Nanobody substitutions against an anti-sigma F factor antagonist

A phenylalanine in a loop, near an aspartate and several hydrophobic helical residues, marks the binding site on the target, the anti-sigma F factor antagonist from Bacillales Family X. Incertae Sedis. Every structure and binding effect described here is computed, not measured.

Target sequence: MFALETEKRDQVLIVRLSGELDHHTAPELRTALDRAIDGDGVRDIVLNLSALSFMDSSGIGVLLGRYKKVQSVGGRLVVCGLGPTVRRIFELAGLLKILTVAASEAEALDALGVA

Starting nanobody, the initial working design: QVKLEESGGGLVQAGRSLRLSCAASEHTSNILITGWFRQAPGKERESVAVIYTFVGSTSYADSVKGRFTISRDNAKKTLYLQMNSLKPEDTAVYYCAALDFRSLGYDSWGQGTQVTVSS

Structure prediction before any mutation:
Amino acid sequence: MFALETEKRDQVLIVRLSGELDHHTAPELRTALDRAIDGDGVRDIVLNLSALSFMDSSGIGVLLGRYKKVQSVGGRLVVCGLGPTVRRIFELAGLLKILTVAASEAEALDALGVA
Amino acid sequence: QVKLEESGGGLVQAGRSLRLSCAASEHTSNILITGWFRQAPGKERESVAVIYTFVGSTSYADSVKGRFTISRDNAKKTLYLQMNSLKPEDTAVYYCAALDFRSLGYDSWGQGTQVTVSS
Repeated sequence: MFALETEKRDQVLIVRLSGELDHHTAPELRTALDRAIDGDGVRDIVLNLSALSFMDSSGIGVLLGRYKKVQSVGGRLVVCGLGPTVRRIFELAGLLKILTVAASEAEALDALGVA
Repeated sequence: QVKLEESGGGLVQAGRSLRLSCAASEHTSNILITGWFRQAPGKERESVAVIYTFVGSTSYADSVKGRFTISRDNAKKTLYLQMNSLKPEDTAVYYCAALDFRSLGYDSWGQGTQVTVSS
């Protein structure tokens, strides 16, 4: 079952997804990230996908749209915790050419320069 | 039941052009029509062109670079292959293929459209 959990640290939002990110669930992610960027002063996003088992084109679209939105406010989006299935989807969709991927939340936060 | 349907093939003289189209019978986020493949008689199916729509890049077989152009209409979810300066060596059945996000591969194919290029 899809779940979205967040943890805010100053201007960084850590987002943890579980389940499947598809056309049914992608709108929830879009809404949560838009609210954080537009209304809550979030600049950088760490997207932890370690509990995500599947992603389709709808999920990719929301992810890339928010990646571009974060860039537009001068921030960065870092993805972490890719399991084998989601990593393969990233490879086939060409996302590894664009997105910054870290092994863990700790490494993602280090890449962003936060403690 | 998603079916892929290719169209636009035919018999043409060398040096001429054809435009192939591919559409799905219904739209679903579980598949992405993203590639053209071809198979000549007695040969293995080979990749012709792939579009990585999300990242804005394309990949072509060396034999078609500069002559063929892959494109996608995202609103119609239709994949195109513009084939210019056709050669007899391009004669083949052309297939579109979809990335299936569940199987992580190109296991959805159309029935193909024949392209025959006469000298």

The first mutant changes N to F at position 30, in CDR1, where asparagine grazes target F54 and D56. Its estimated affinity is close to that of the working design, which is retained. The phenylalanine finds no stable partner, which may explain why.

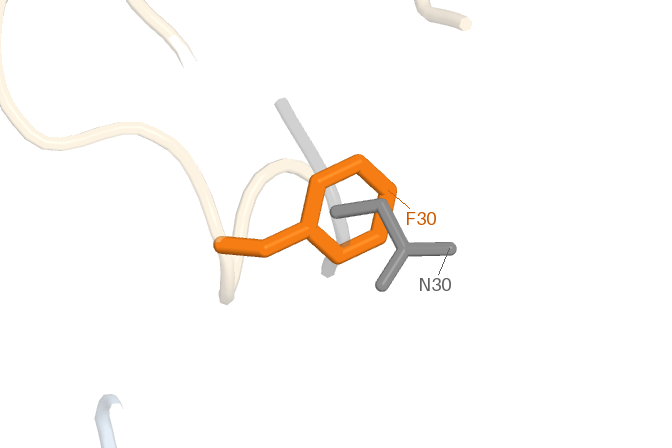
N (gray) to F (orange) at position 30, with the old binder overlaid on the new pose and no target residue (otherwise blue) near enough to draw. Each close-up shows one of several predicted models, with close polar atoms joined by dashes; a bond that most other predictions lack is treated as absent in the text.

The next mutant combines S to H at position 29, V to I at 55 and R to A at 102. The serine hydrogen-bonds to target D56 and S57, the valine contacts target G94 and I98, and the arginine lies against target F54 and forms a salt bridge with target E20. This sequence is predicted to bind more loosely and is dropped. It cannot be placed reliably on the target, so lost polar contacts are only a possible cause.

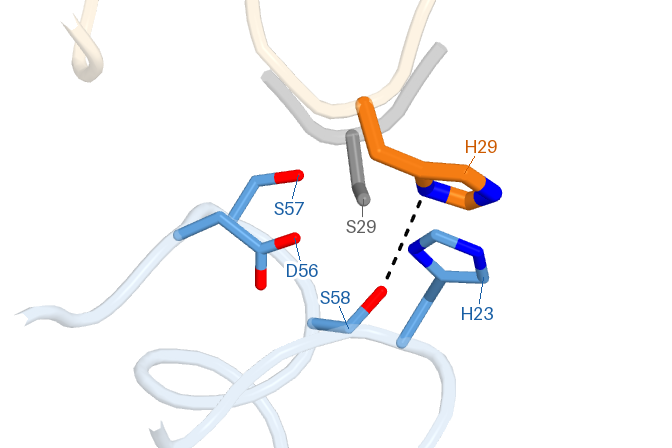
S to H at position 29, with target H23, D56, S57 and S58.

Y to I at position 52, in CDR2, replaces a tyrosine that skims target L92, A93 and G94. The substitution is computed to favor binding and is kept. Isoleucine packs against target L92 and A93, although binder V55 loses target I98 and binder L99 loses target L92. A smaller aliphatic side chain probably fits this nonpolar helix end better.

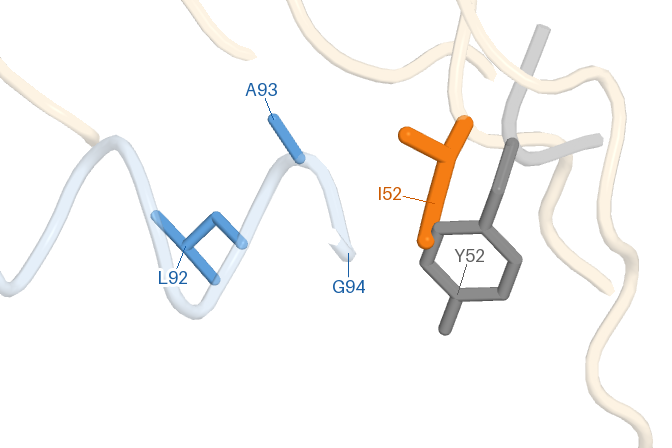
Y to I at position 52, with target L92, A93 and G94.

I to A at position 52 comes with F to V at 54 and F to A at 101. The isoleucine contacts target L92 and A93, binder F54 meets target S57 and I60, and binder F101, in CDR3, spans target F54, D56, S57, I60 and I89. Together they greatly boost predicted binding, and all three enter the working design. Binder A52 retains target A93, V54 retains target S57 and I60, and A101 retains only target F54. Binder S29 recovers hydrogen bonds to target D56 and the S57 backbone, binder L32 moves from target A93 to I89, and binder L104 leaves I89. Less bulk may let CDR1 settle, though no single substitution can be credited.

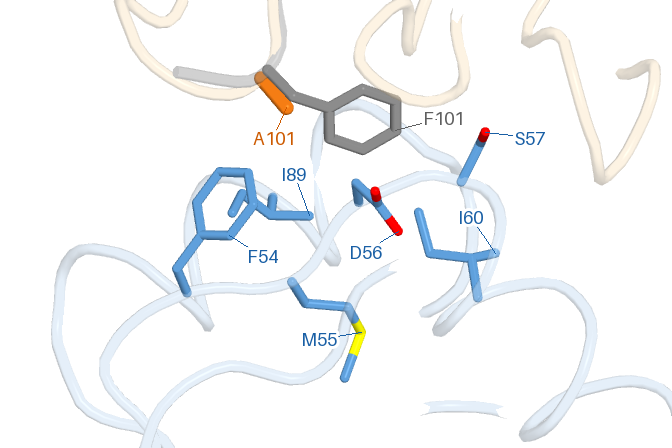
F to A at position 101, with target F54, D56, S57, I60 and I89.

S to F at position 57 replaces a CDR2 serine that brushes target G94. The mutant is expected to bind on par with the working design and is not adopted. Its ring reaches target G94, K97 and I98, but these added contacts bring no evident gain.

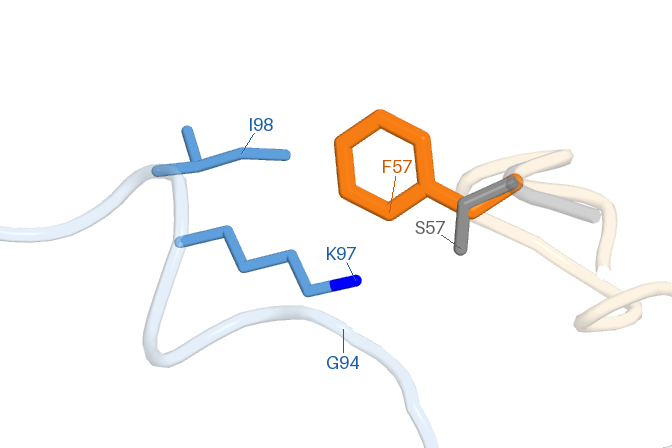
S to F at position 57, with target G94, K97 and I98.

Another mutant carries L to F at position 32, V to I at 55 and A to L at 101. The leucine contacts target I89 and L92, the valine is back against target I98, and the alanine meets target F54. Estimated affinity is far below that of the working design, which stands. Binder F32 contacts target S57, I60 and A93, I55 contacts target A93 and G94, and L101 contacts target F54, D56 and I89. The combined bulk may keep the loops from seating well.

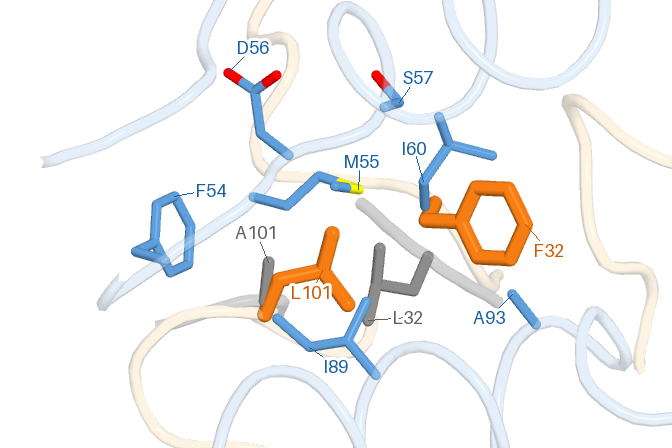
L to F at position 32 and A to L at 101, with target F54, D56, S57, I60, I89 and A93.

A to H at position 52, L to R at 99 and A to P at 101 replace residues resting on target A93, L92 and F54, respectively. The sequence is predicted to bind far more loosely and is discarded. No dependable pose emerges; a charge beside target L92, crowding at 52 or a proline-constrained CDR3 could each contribute.

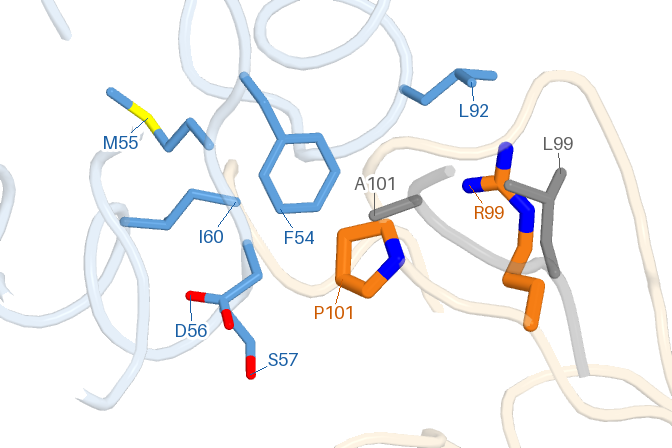
A to P at position 101 and L to R at 99, overlaid on the earlier pose, with target F54, D56, I60 and L92.

I to T at position 31 alters a CDR1 residue in faint contact with target S57. The substitution is computed to be neutral and is not kept. Threonine touches the same serine just as lightly, suggesting that this side chain contributes little.

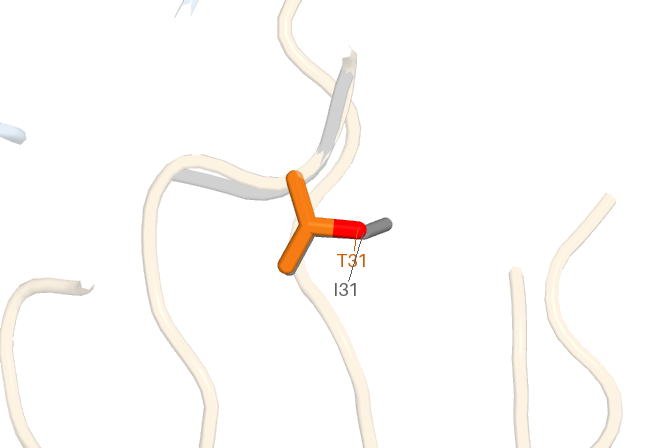
I to T at position 31, with no target residue near enough to draw.

L to T at position 32 is paired with A to V at 52. The leucine lies against target I89 and L92, and the alanine against target A93. The pair sharply reduces predicted binding and is rejected. The pose is uncertain, but threonine may cover the hydrophobic helix poorly, and valine may be too large for the present fit.

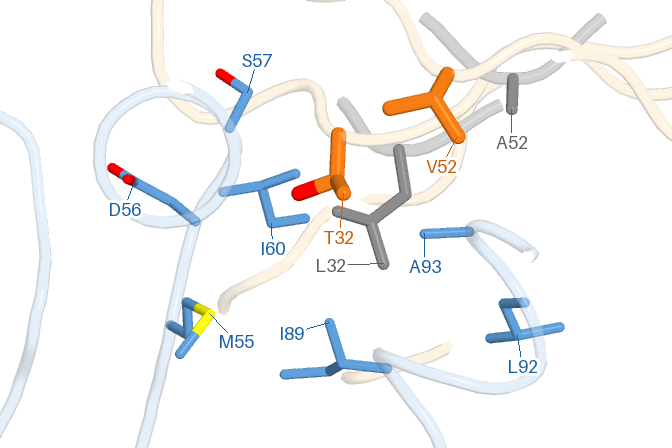
L to T at position 32 and A to V at 52, with target I60, I89, L92 and A93.

N to S at position 30 accompanies V to I at 55. The asparagine grazes target F54, D56 and S57, while the valine contacts target I98. Binding is expected to roughly match the working design, which is unchanged. Binder S30 brushes target D56, I55 contacts target G94 and I98, and A52 loses target A93. Isoleucine thus seems tolerated at 55, pointing to its companion substitutions in the earlier losses.

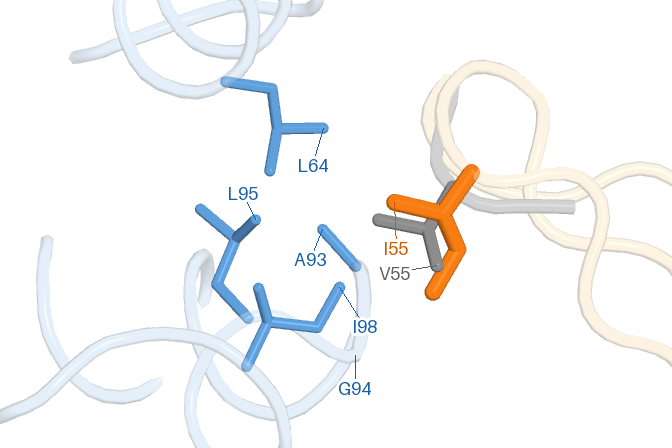
V to I at position 55, with target L64, A93, G94, L95 and I98.

A to Y at position 52 and L to N at 104 replace an alanine on target A93 and a CDR3 leucine on target R88 and L92. Estimated affinity is much lower, and neither is kept. Tyrosine contacts target L92, while binder N104 and S103 form backbone hydrogen bonds with target R88. These bonds apparently cannot offset renewed bulk at 52, lost leucine packing, or both.

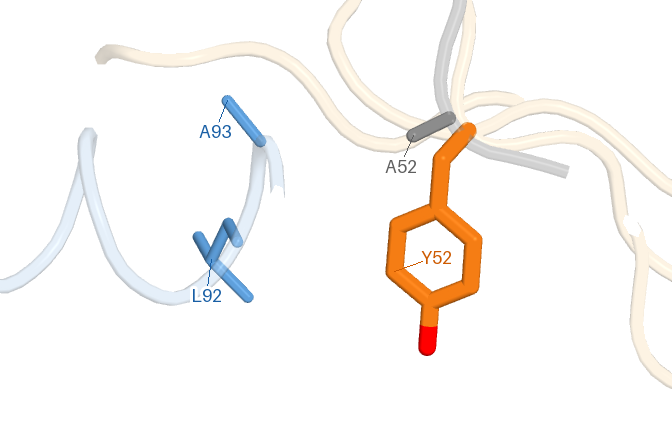
A to Y at position 52, with target L92 and A93.

N to W at position 30 joins A to F at 101. The asparagine skims target F54, D56 and S57, and the alanine rests on target F54. This sequence is predicted to bind more loosely and is set aside. Tryptophan makes no lasting contact. Phenylalanine regains its broad footprint, but binder S29 loses its bonds to target D56 and the S57 backbone, suggesting that a ring at 101 competes with them.

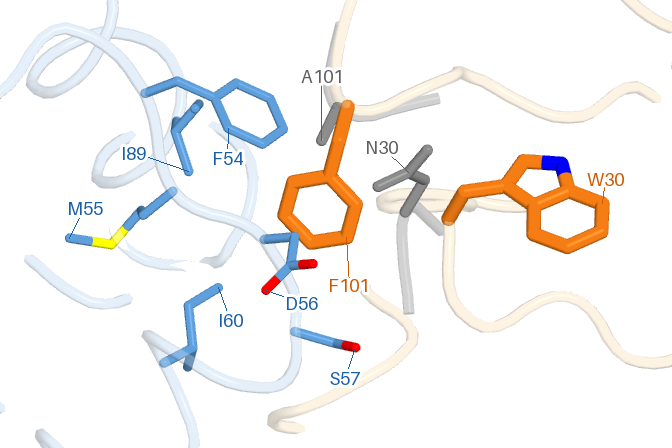
A to F at position 101 and N to W at 30, with target F54, D56, S57, I60 and I89.

I to L at position 33 changes a CDR1 residue lying against target L92. The substitution is modelled as neutral for binding, and isoleucine stays. Leucine keeps the contact, so either isomer seems adequate.

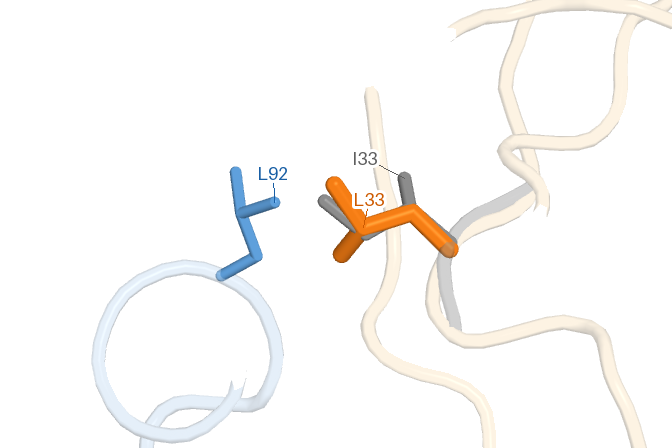
I to L at position 33, with target L92.

N to Y at position 30 is combined with L to I at 32. The asparagine lightly touches target F54, D56 and S57, and the leucine contacts target I89 and L92. The pair boosts predicted binding and enters the working design. Tyrosine packs against target F54 and isoleucine spans target D56, S57, I60 and L92, while binder R102 loses its salt bridge to target E20. Aromatic packing, the branched side chain's fit, or both may account for the gain.

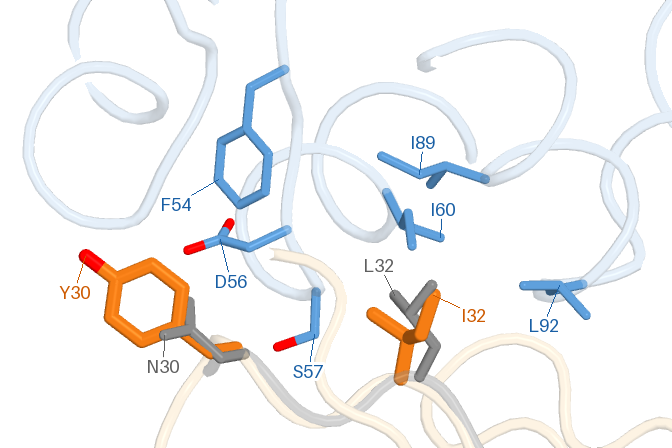
L to I at position 32 and N to Y at 30, with target F54, D56, S57, I60, I89 and L92.

Y to P at position 30, A to G at 52 and V to T at 55 replace residues contacting target F54, A93 and I98, respectively. The mutant is expected to bind far more weakly than the working design and is dropped. Without a trustworthy pose the cause is unclear, though each substitution removes nonpolar surface.

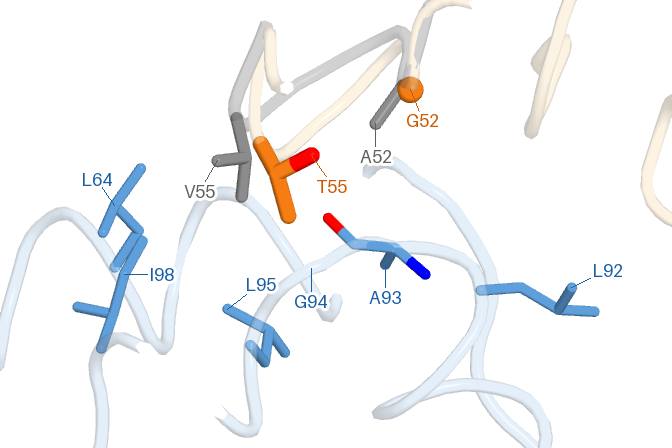
V to T at position 55 and A to G at 52, overlaid on the earlier pose, with target L92, A93, G94 and I98.

L to S at position 104 replaces a leucine lying along target R88. Estimated affinity is lower, so leucine stays. Binder S104 and S103 form backbone hydrogen bonds with target R88, binder Y30 gains target D56, and binder A101 gains target I89. Leucine's packing, perhaps on the arginine's aliphatic stem, appears to be worth more than these additions.

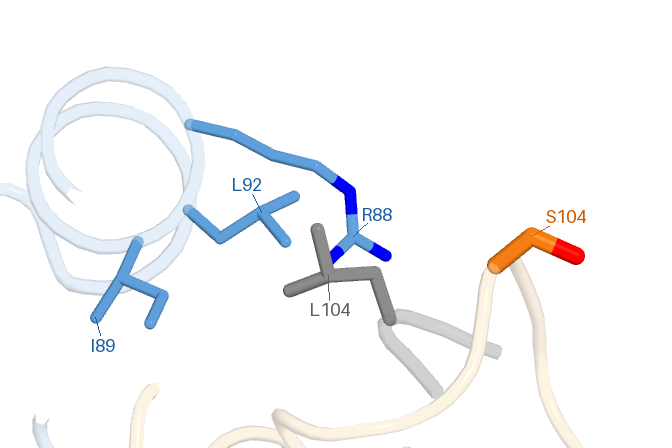
L to S at position 104, with target R88, I89 and L92.

S to P at position 29 comes with V to F at 55 and L to P at 99. The serine hydrogen-bonds to target D56 and S57, the valine contacts target I98, and the leucine contacts target L92. The combination greatly reduces predicted binding and is rejected. No reliable pose results, but proline lacks serine's hydroxyl and backbone NH, and either proline could distort its loop.

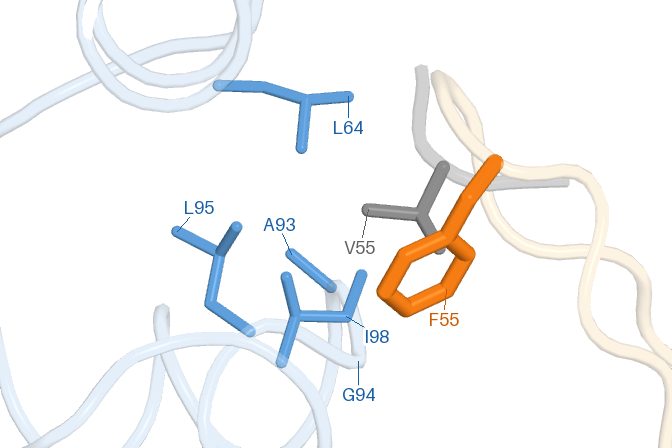
V to F at position 55, overlaid on the earlier pose, with target L64, A93, G94, L95 and I98.

The best design overall carries Y30, I32, A52, V54 and A101. It has a confidently modelled interface and is predicted to bind far better than the starting nanobody.

Final sequence: QVKLEESGGGLVQAGRSLRLSCAASEHTSYIIITGWFRQAPGKERESVAVIATVVGSTSYADSVKGRFTISRDNAKKTLYLQMNSLKPEDTAVYYCAALDARSLGYDSWGQGTQVTVSS

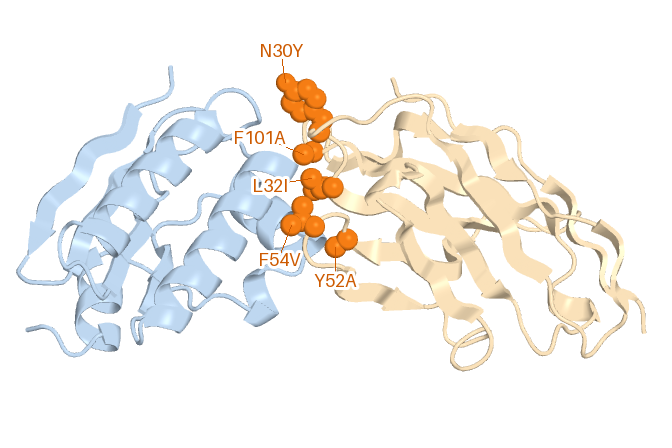
The final complex, with the target pale blue, the binder pale orange and side chains that differ from the start as orange spheres.

The predictions favor a binder that surrounds a polar anchor, S29 bonded to target D56 and S57, with compact nonpolar packing. Target F54 is met by binder Y30, R102 and a small A101. The target helices suit aliphatic side chains: binder I32, I33 and L99 on target L92, A52 on target A93, V54 on target S57 and I60, V55 on target I98, and L104 on target R88. The predictions disfavor tyrosine at 52 and a small polar residue at 104. On the evidence of combined substitutions only, they also disfavor bulk at 101, phenylalanine or threonine at 32, glycine, valine or histidine at 52, arginine at 99, and prolines in the contacting loops.